# Design review: a minibinder against thioredoxin

The target is thioredoxin from Bacillota.

Target sequence: MLKHIENTNEFLEATKGKKALVDFFAVWCGPCNALGPILEKIASEHEGIDIIKVDVDKAPEIAAKYGIQSIPTLILFEDGKAIDMRVGYLPEDSLLRFAKLK

Starting binder: MSPFERAAELAEEYRRIPRGDRERRARVLAEFARYLVEVLEQDPRLSRYLGGVAAASGETGILAGRERMAEAFLEYLRQ

This is the structural model for those sequences.
């Protein structure tokens, strides 16, 4: 499943599951936009992960909480806890490894 | 006041802030970016224009990206 989150309460609900991959992005960010279709594909092909998209211009408080200064930034959540972070675009294979889906 | 009008006001305000006043520039750019998101949802022509600017720049820093968007928005208004 892929969801767009706009506030802290939605973010907490969305990331408390077994596995969530959070993508911090902005509409003006070219590499972020290139990552979007890959994340949609992963969401459609893998049942064990929630894909959570956070627009840093809509929800700056969430980006500030995790110290996000450059985008795209990916955070892997497991059981409600942030366990890994990666700054920058990743192709699909690297993204799957980051999310521990292969 | 429309999100477009508010974004334009904030972009003009940003341009008048001295470069040394980093905190004020960052605050105004963050506010500009919030309204810009709404404008881009409502204005396909501006969305395509700024999308092209973003693709050409490759900028990934949040503050620098907002600066580039504010400058491009003002350039768009002059056309």
């Amino acid at each position: 499943m892929l969801k767009h989150i706009e506030n802290t309460n939605e973010f907490l609900e969305a990331t408390k599951g077994k596995k969530a991959l959070v993508d911090f992005f902005a509409v003006w960010c070219g590499p972020c936009n290139a990552l979007g279709p890959i994340l949609e594909k992963i969401a459609s092909e893998h049942e064990g992960i929630d894909i959570i998209k956070v627009d840093v211009d809509k929800a700056p408080e969430i980006a500030a909480k995790y110290g996000i200064q450059s985008i795209p930034t990916l955070i892997l959540f497991e059981d409600g806890k942030a366990i890994d972070m990666r700054v920058g675009y990743l192709p699909e294979d690297s993204l799957l490894r980051f999310a521990k889906l292969k | 006041m429309s999100p477009f009008e508010r974004a334009a006001e904030l972009a003009e305000e940003y341009r008048r802030i001295p470069r040394g006043d980093r905190e004020r520039r960052a605050r105004v750019l963050a506010e500009f970016a919030r309204y810009l998101v709404e404008v881009l949802e409502q204005d396909p022509r501006l969305s395509r224009y700024l999308g092209g600017v973003a693709a050409a720049s490759g900028e990934t820093g949040i503050l620098a990206g907002r600066e580039r968007m504010a400058e491009a928005f003002l350039e768009y208004l002059r056309q």

All structures and binding outcomes here are computed predictions, not measurements.

## Round 1: p.Gly65Tyr

Binder Gly65, in helix 4, only grazes target Trp28. With tyrosine in its place, the binder is predicted to bind worse, so the starting sequence remains the working design. The new ring rests against Trp28, but binder Thr60 loses a backbone hydrogen bond to target Ser70. Making room for the ring may disturb the neighbouring loop.

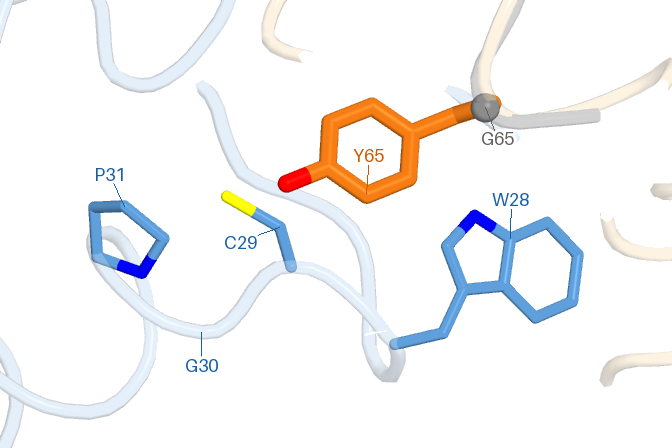
The p.Gly65Tyr change beside target Trp28, Cys29, Gly30 and Pro31, with the old residue gray, the new one orange and the target blue. In every panel, a dashed line is a polar contact in that particular model; the text counts only contacts that most of the models share.

## Round 2: p.Arg66His

In helix 4, binder Arg66 forms a salt bridge with target Asp57 and a hydrogen bond to the backbone of target Val56. Histidine is expected to hurt badly, and arginine stays. The variant cannot be placed reliably on the target. Shorter and mostly uncharged, histidine probably cannot reproduce either interaction.

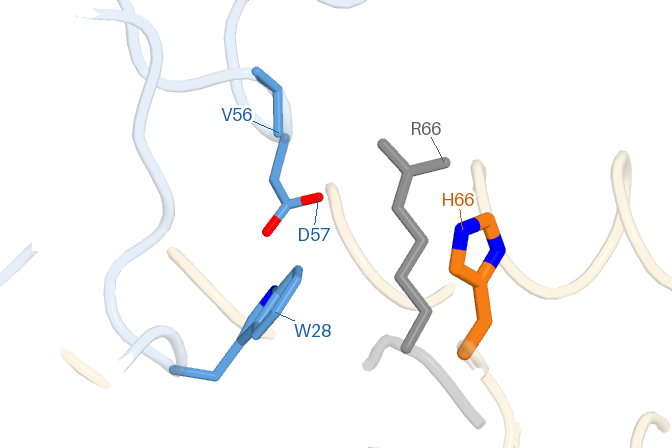
The p.Arg66His variant laid onto the earlier pose, with target Trp28, Val56 and Asp57.

## Round 3: p.Ile62Met

Binder Ile62, also in helix 4, nestles among target Val56, Ile68, Gln69 and Ile71 and shares a backbone hydrogen bond with Gln69. The methionine variant is predicted to bind far worse and is dropped. No dependable bound arrangement emerges, which suggests that this hydrophobic patch needs isoleucine's compact, branched shape as well as its nonpolar character.

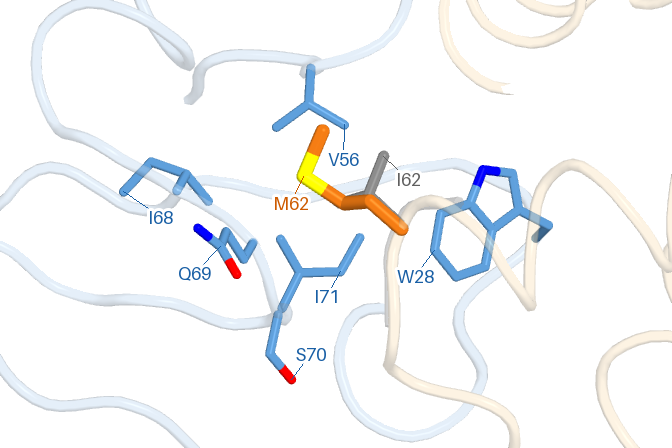
The p.Ile62Met change among target Trp28, Val56, Ile68, Gln69, Ser70 and Ile71.

## Round 4: p.Ala30Arg and p.Gly61Ser

Binder Ala30, in helix 2, has no consistent target contact, while loop residue Gly61 brushes target Trp28, Gln69 and Ser70. Together the changes are expected to help, and both enter the working design.

Arg30 reaches target Pro60, Ser61 keeps the same faint contacts, and binder Thr60 gives up its backbone hydrogen bond to target Ser70. Arginine's long side chain lying against the proline ring is a plausible source of the gain, although neither change is made alone.

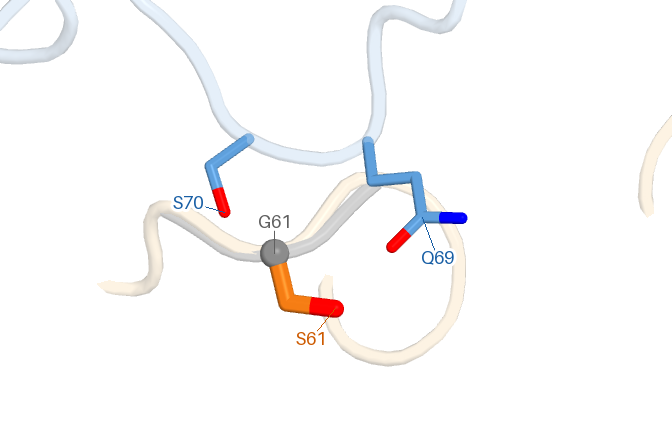
The p.Gly61Ser change next to target Gln69 and Ser70.

## Round 5: p.Arg30Asn

Asparagine replaces the binder's new Arg30, which leans on target Pro60. This version is predicted to bind far worse, so Arg30 is retained. Asn30 makes no lasting contact, probably because it is too short. With Ser61 held constant, the comparison supports a contribution from arginine itself.

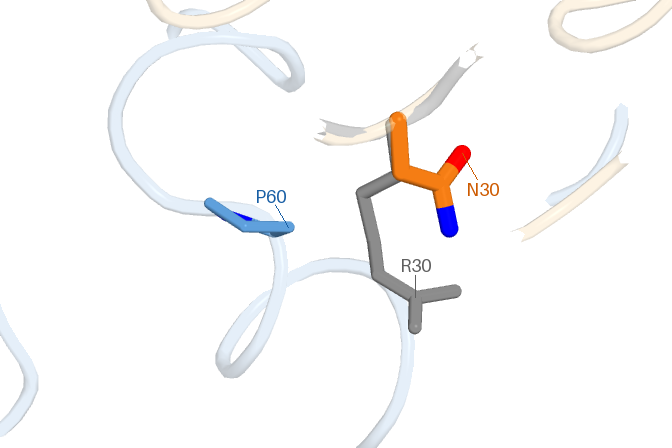
The p.Arg30Asn change with target Pro60.

## Round 6: p.Arg34Gln

From helix 2, binder Arg34 donates a hydrogen bond to the backbone of target Lys58. Glutamine leaves predicted binding about the same and is not adopted. Gln34 lies against target Pro60 instead, so one contact may compensate for the other. A positive charge appears dispensable here.

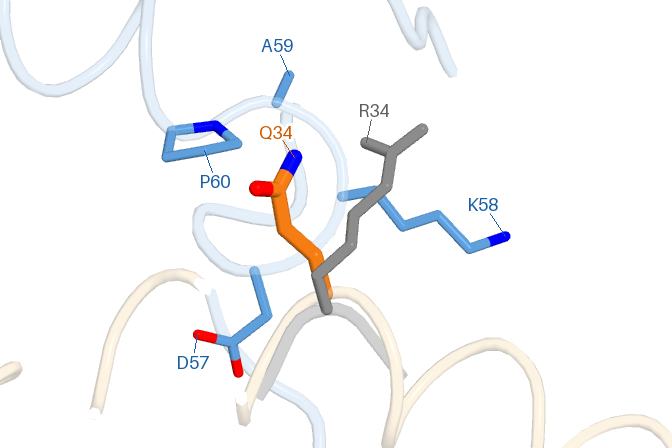
The p.Arg34Gln change near target Asp57, Lys58, Ala59 and Pro60.

## Round 7: p.Val37Phe and p.Ile62Tyr

Binder Val37, in helix 2, sits against target Asp57 and Lys58, and binder Ile62 occupies the patch formed by target Val56, Ile68, Gln69 and Ile71. Aromatic rings at both positions are expected to hurt severely, and neither is kept. The modelling finds no trustworthy placement for this binder. Crowding is a likely cause, but the blame cannot be divided between the changes.

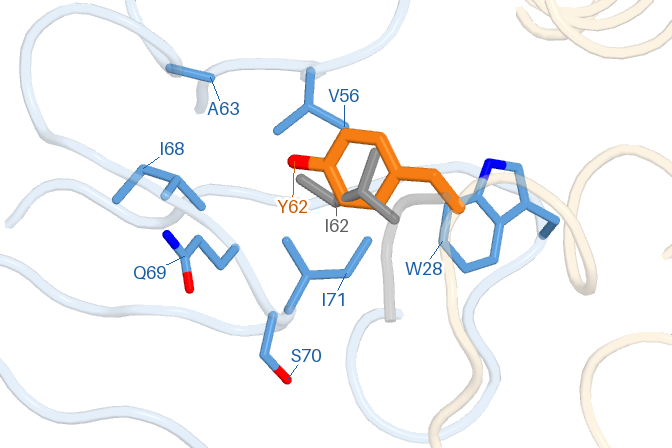
The p.Ile62Tyr change with target Trp28, Val56, Ala63, Ile68, Gln69, Ser70 and Ile71.

## Round 8: p.Leu40Pro

Binder Leu40, in helix 2, makes only glancing contact with target Val27. The proline variant is predicted to bind about as well, and the working design keeps leucine. Pro40 has no regular partner, binder Glu41 loses its salt bridge to target Lys58, and binder Thr60 gains contact with target Pro31. Proline may distort the helix locally, with the lost bridge either minor or offset by the new contact.

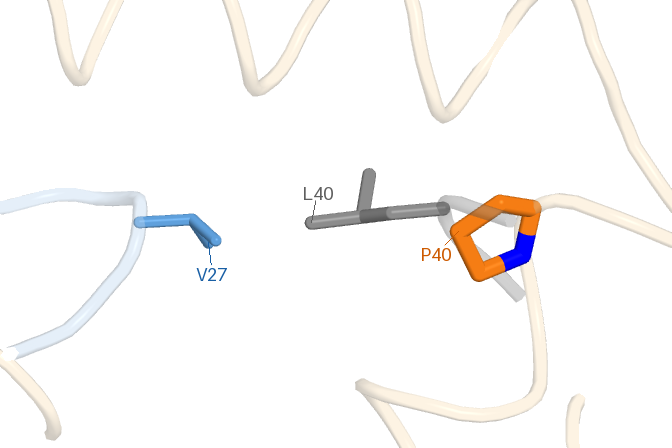
The p.Leu40Pro change beside target Val27.

## Round 9: p.Met69Phe

In helix 4, binder Met69 rests on target Trp28. Phenylalanine is expected to hurt, so methionine remains. The ring touches both Val27 and Trp28 of the target, and binder Ile62 now meets Trp28 too. These added contacts do not explain the decline; flexible methionine may simply fit the tryptophan more comfortably.

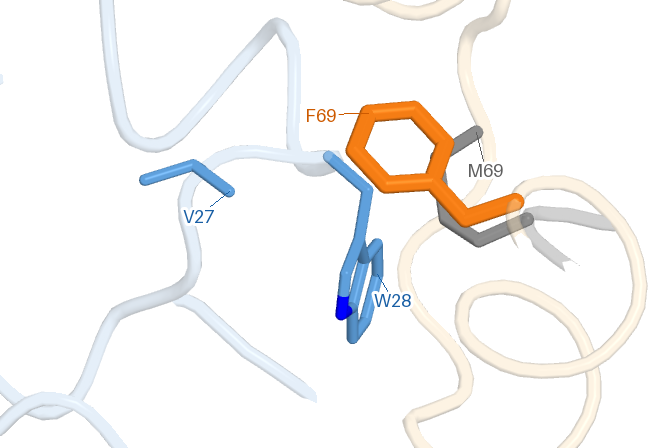
The p.Met69Phe change with target Val27 and Trp28.

## Round 10: p.Ile62Phe

Phenylalanine takes the place of binder Ile62 against target Val56, Ile68, Gln69 and Ile71. The result is predicted to bind far worse and is set aside.

Phe62 keeps those partners and the backbone hydrogen bond, adding target Trp28 and Ser70, while binder Leu40 and Thr60 also gain contacts. However, binder Arg30 leaves target Pro60, binder Val37 leaves target Asp57, and binder Arg66 loses its hydrogen bond to target Val56. The larger ring seems to shift the binder away from these other anchors.

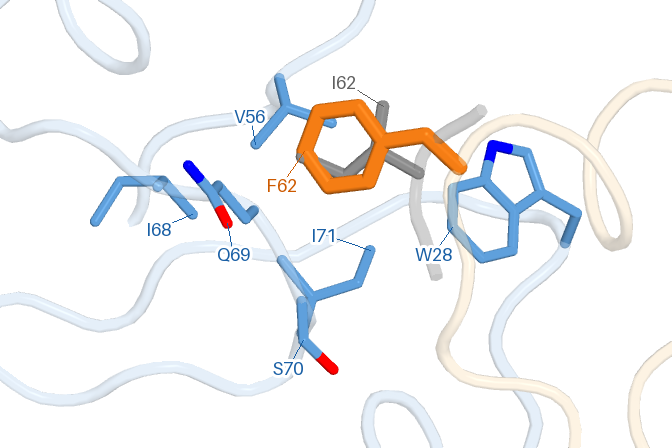
The p.Ile62Phe change amid target Trp28, Val56, Ile68, Gln69, Ser70 and Ile71.

## Round 11: p.Ala54Ser

Ala54, in a binder loop, lies against target Trp28. With serine here, the binder is predicted to bind far better, and the change joins the working design.

Ser54 itself only skims target Pro31. Its neighbour, binder Val53, now covers Trp28 and forms backbone-to-backbone hydrogen bonds with target Trp28 and Gly30. The benefit is probably indirect: a small polar residue may favor a loop shape that presents its main chain to the target.

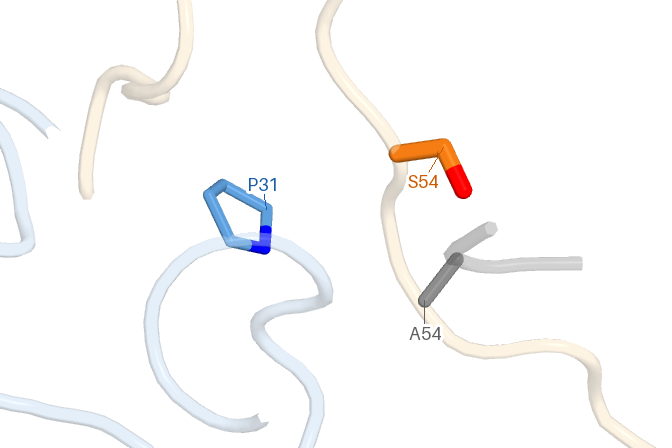
The p.Ala54Ser change near target Pro31, with the old binder laid onto the new pose.

## Round 12: p.Arg34Val

In the current working design, binder Arg34 has just a faint contact with target Asp57. Valine is expected to hurt greatly and is not carried forward. Val34 touches Asp57 just as lightly, but binder Arg30 loses target Pro60. Valine suits helices less well than arginine or the previously tolerated glutamine, so it may unsettle the turn that positions Arg30.

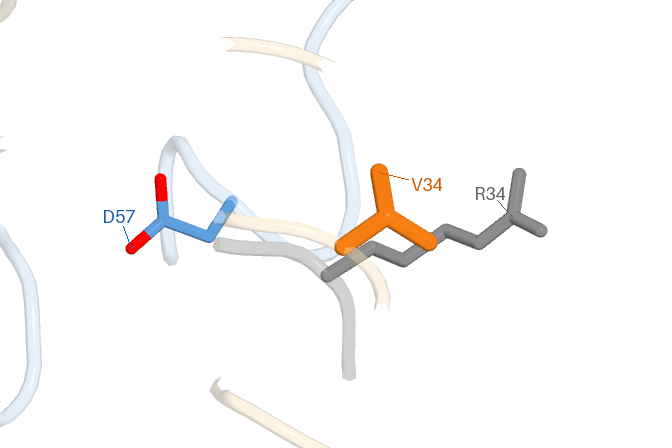
The p.Arg34Val change beside target Asp57.

## Round 13: p.Glu59Gly

Binder Glu59, a loop residue, contacts target Val87. Stripped of this side chain, the binder is predicted to bind far worse, and the change is discarded. Gly59 only brushes target Ile71, Pro72, Val87 and Gly88. Binder Gly58 loses its backbone hydrogen bond with target Tyr89, and binder Thr60 parts from target Cys29. Consecutive glycines probably leave the loop too flexible.

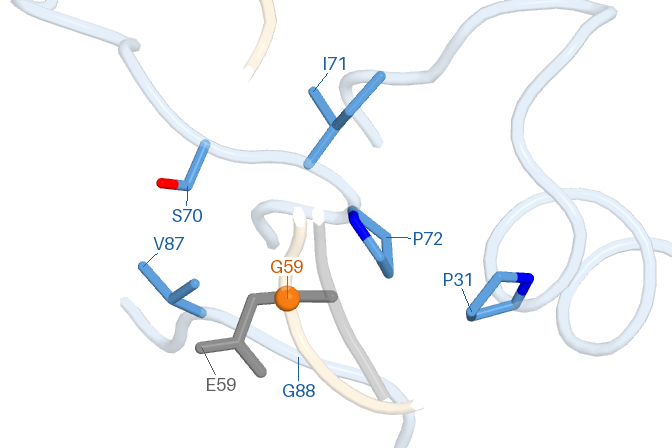
The p.Glu59Gly change with target Pro31, Ser70, Ile71, Pro72, Val87 and Gly88.

## Round 14: p.Glu59Asp

Aspartate keeps the charge of binder Glu59 while shortening the side chain that meets target Val87. This is expected to hurt, leaving the working design as it is. Asp59 contacts target Ser70 and Val87, but binder Val53 loses its packing against target Trp28 and its backbone bonds to Trp28 and Gly30. A charge closer to the main chain may alter the loop's shape.

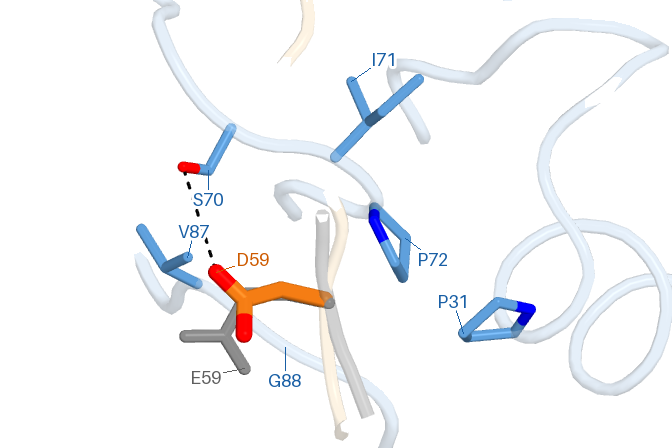
The p.Glu59Asp change near target Pro31, Ser70, Ile71, Pro72, Val87 and Gly88.

## Round 15: p.Glu59Val

Binder Glu59, still resting on target Val87, becomes an uncharged, branched valine. The variant is predicted to bind better and becomes the working design. Val59 settles against target Ser70 and Gly88, and binder Ile62 also gains Ser70. Contact with Ser70 alone cannot explain this, since the glycine and aspartate variants gain it too. Valine may instead stiffen the loop while preserving the backbone bonds that those variants disrupt.

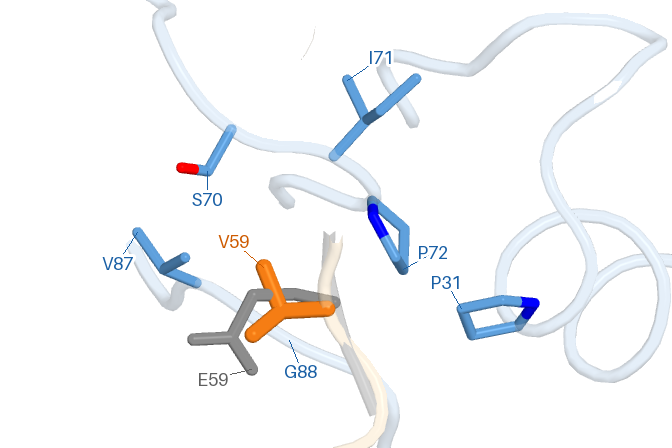
The p.Glu59Val change among target Pro31, Ser70, Ile71, Pro72, Val87 and Gly88.

## Round 16: p.Ile62Pro

Binder Ile62 now touches target Val56 and the stretch from Ile68 to Ile71, with its backbone still bonded to Gln69. Proline is expected to hurt severely, so isoleucine stays. The variant has no convincing docked structure. Proline lacks an amide hydrogen and has less reach, so it likely compromises both the hydrogen bond and the hydrophobic fit.

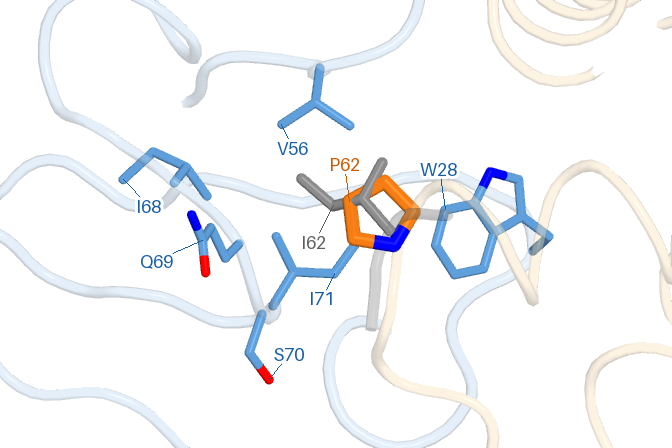
The p.Ile62Pro change with target Trp28, Val56, Ile68, Gln69, Ser70 and Ile71.

## Round 17: p.Glu12Leu and p.Thr60Val

Binder Glu12, in helix 1, has no persistent target contact. In the loop, binder Thr60 touches target Cys29 and pairs its backbone with that of target Ile71. Predicted binding is essentially unchanged, and neither change is taken up. Leu12 likewise finds no partner, while Val60 keeps the Ile71 bond and meets target Pro31 instead of Cys29. The threonine hydroxyl therefore seems to matter little at this stage.

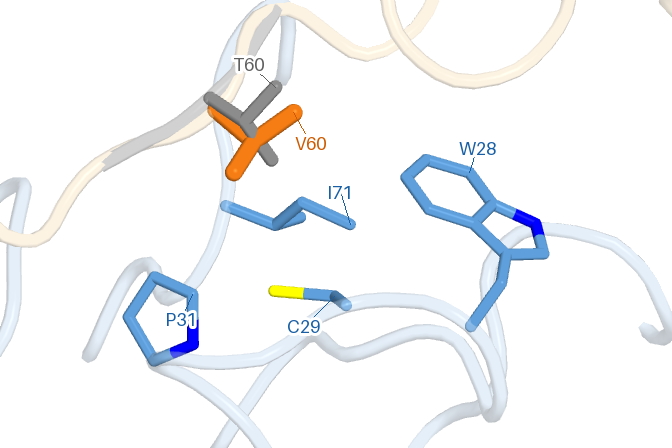
The p.Thr60Val change beside target Trp28, Cys29, Pro31 and Ile71.

## Round 18: p.Ser61Ala

Binder Ser61 lightly touches target Trp28, Gln69 and Ser70 from the loop just before helix 4. The alanine variant is predicted to bind far worse, and serine is kept. Its position on the target becomes uncertain, which such faint contacts do not explain. Serine and the original glycine can both cap the start of a helix, a role that alanine may fill poorly here.

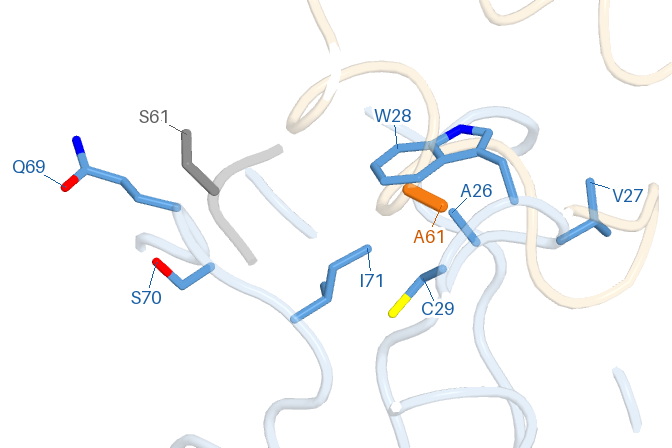
The p.Ser61Ala variant laid onto the earlier pose, with target Ala26, Val27, Trp28, Cys29, Gln69, Ser70 and Ile71.

## The final design and what the target favors

The best design comes from round 15 and carries p.Ala30Arg, p.Ala54Ser, p.Glu59Val and p.Gly61Ser. It is predicted to bind far better than the starting binder, with a confidently modelled interface.

Final binder: MSPFERAAELAEEYRRIPRGDRERRARVLREFARYLVEVLEQDPRLSRYLGGVSAASGVTSILAGRERMAEAFLEYLRQ

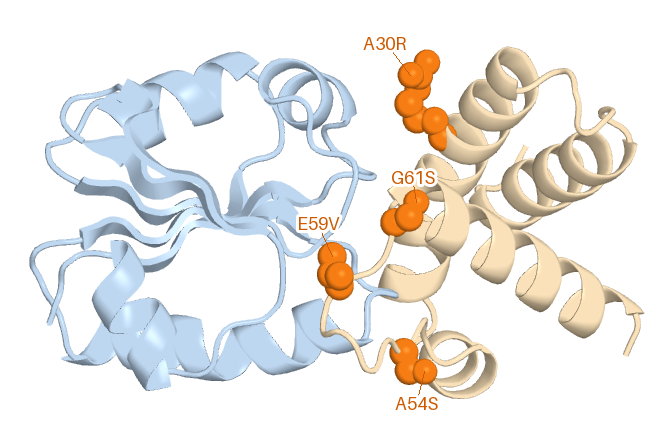
The whole final complex, with the target pale blue, the binder pale orange and side chains that differ from the start as orange spheres.

In binder helix 4, the predictions favor isoleucine at 62 for the patch around target Val56, Ile68 and Ile71, arginine at 66 for target Asp57 and the Val56 backbone, and methionine at 69 against target Trp28. In helix 2, they favor a long arginine at 30 to reach target Pro60 and a helix-friendly arginine or glutamine at 34. Binder Ala33, Val37 and Glu41 cover target Asp57 and Lys58, though none is varied alone.

The binder loop is modelled to hold on largely through its backbone, pairing Val53 with target Trp28 and Gly30, Gly58 with target Tyr89, and Thr60 with target Ile71. Small polar serines are favored at 54 and 61, and branched valine at 59, while threonine or valine appears acceptable at 60.

The predictions argue against aromatic rings at binder positions 62, 65 and 69, methionine or proline at 62, shorter residues at 30 and 66, valine at 34, glycine or aspartate at 59, and alanine at 61. Extra local contact is not expected to help when it costs the loop's backbone bonds or displaces the helix anchors.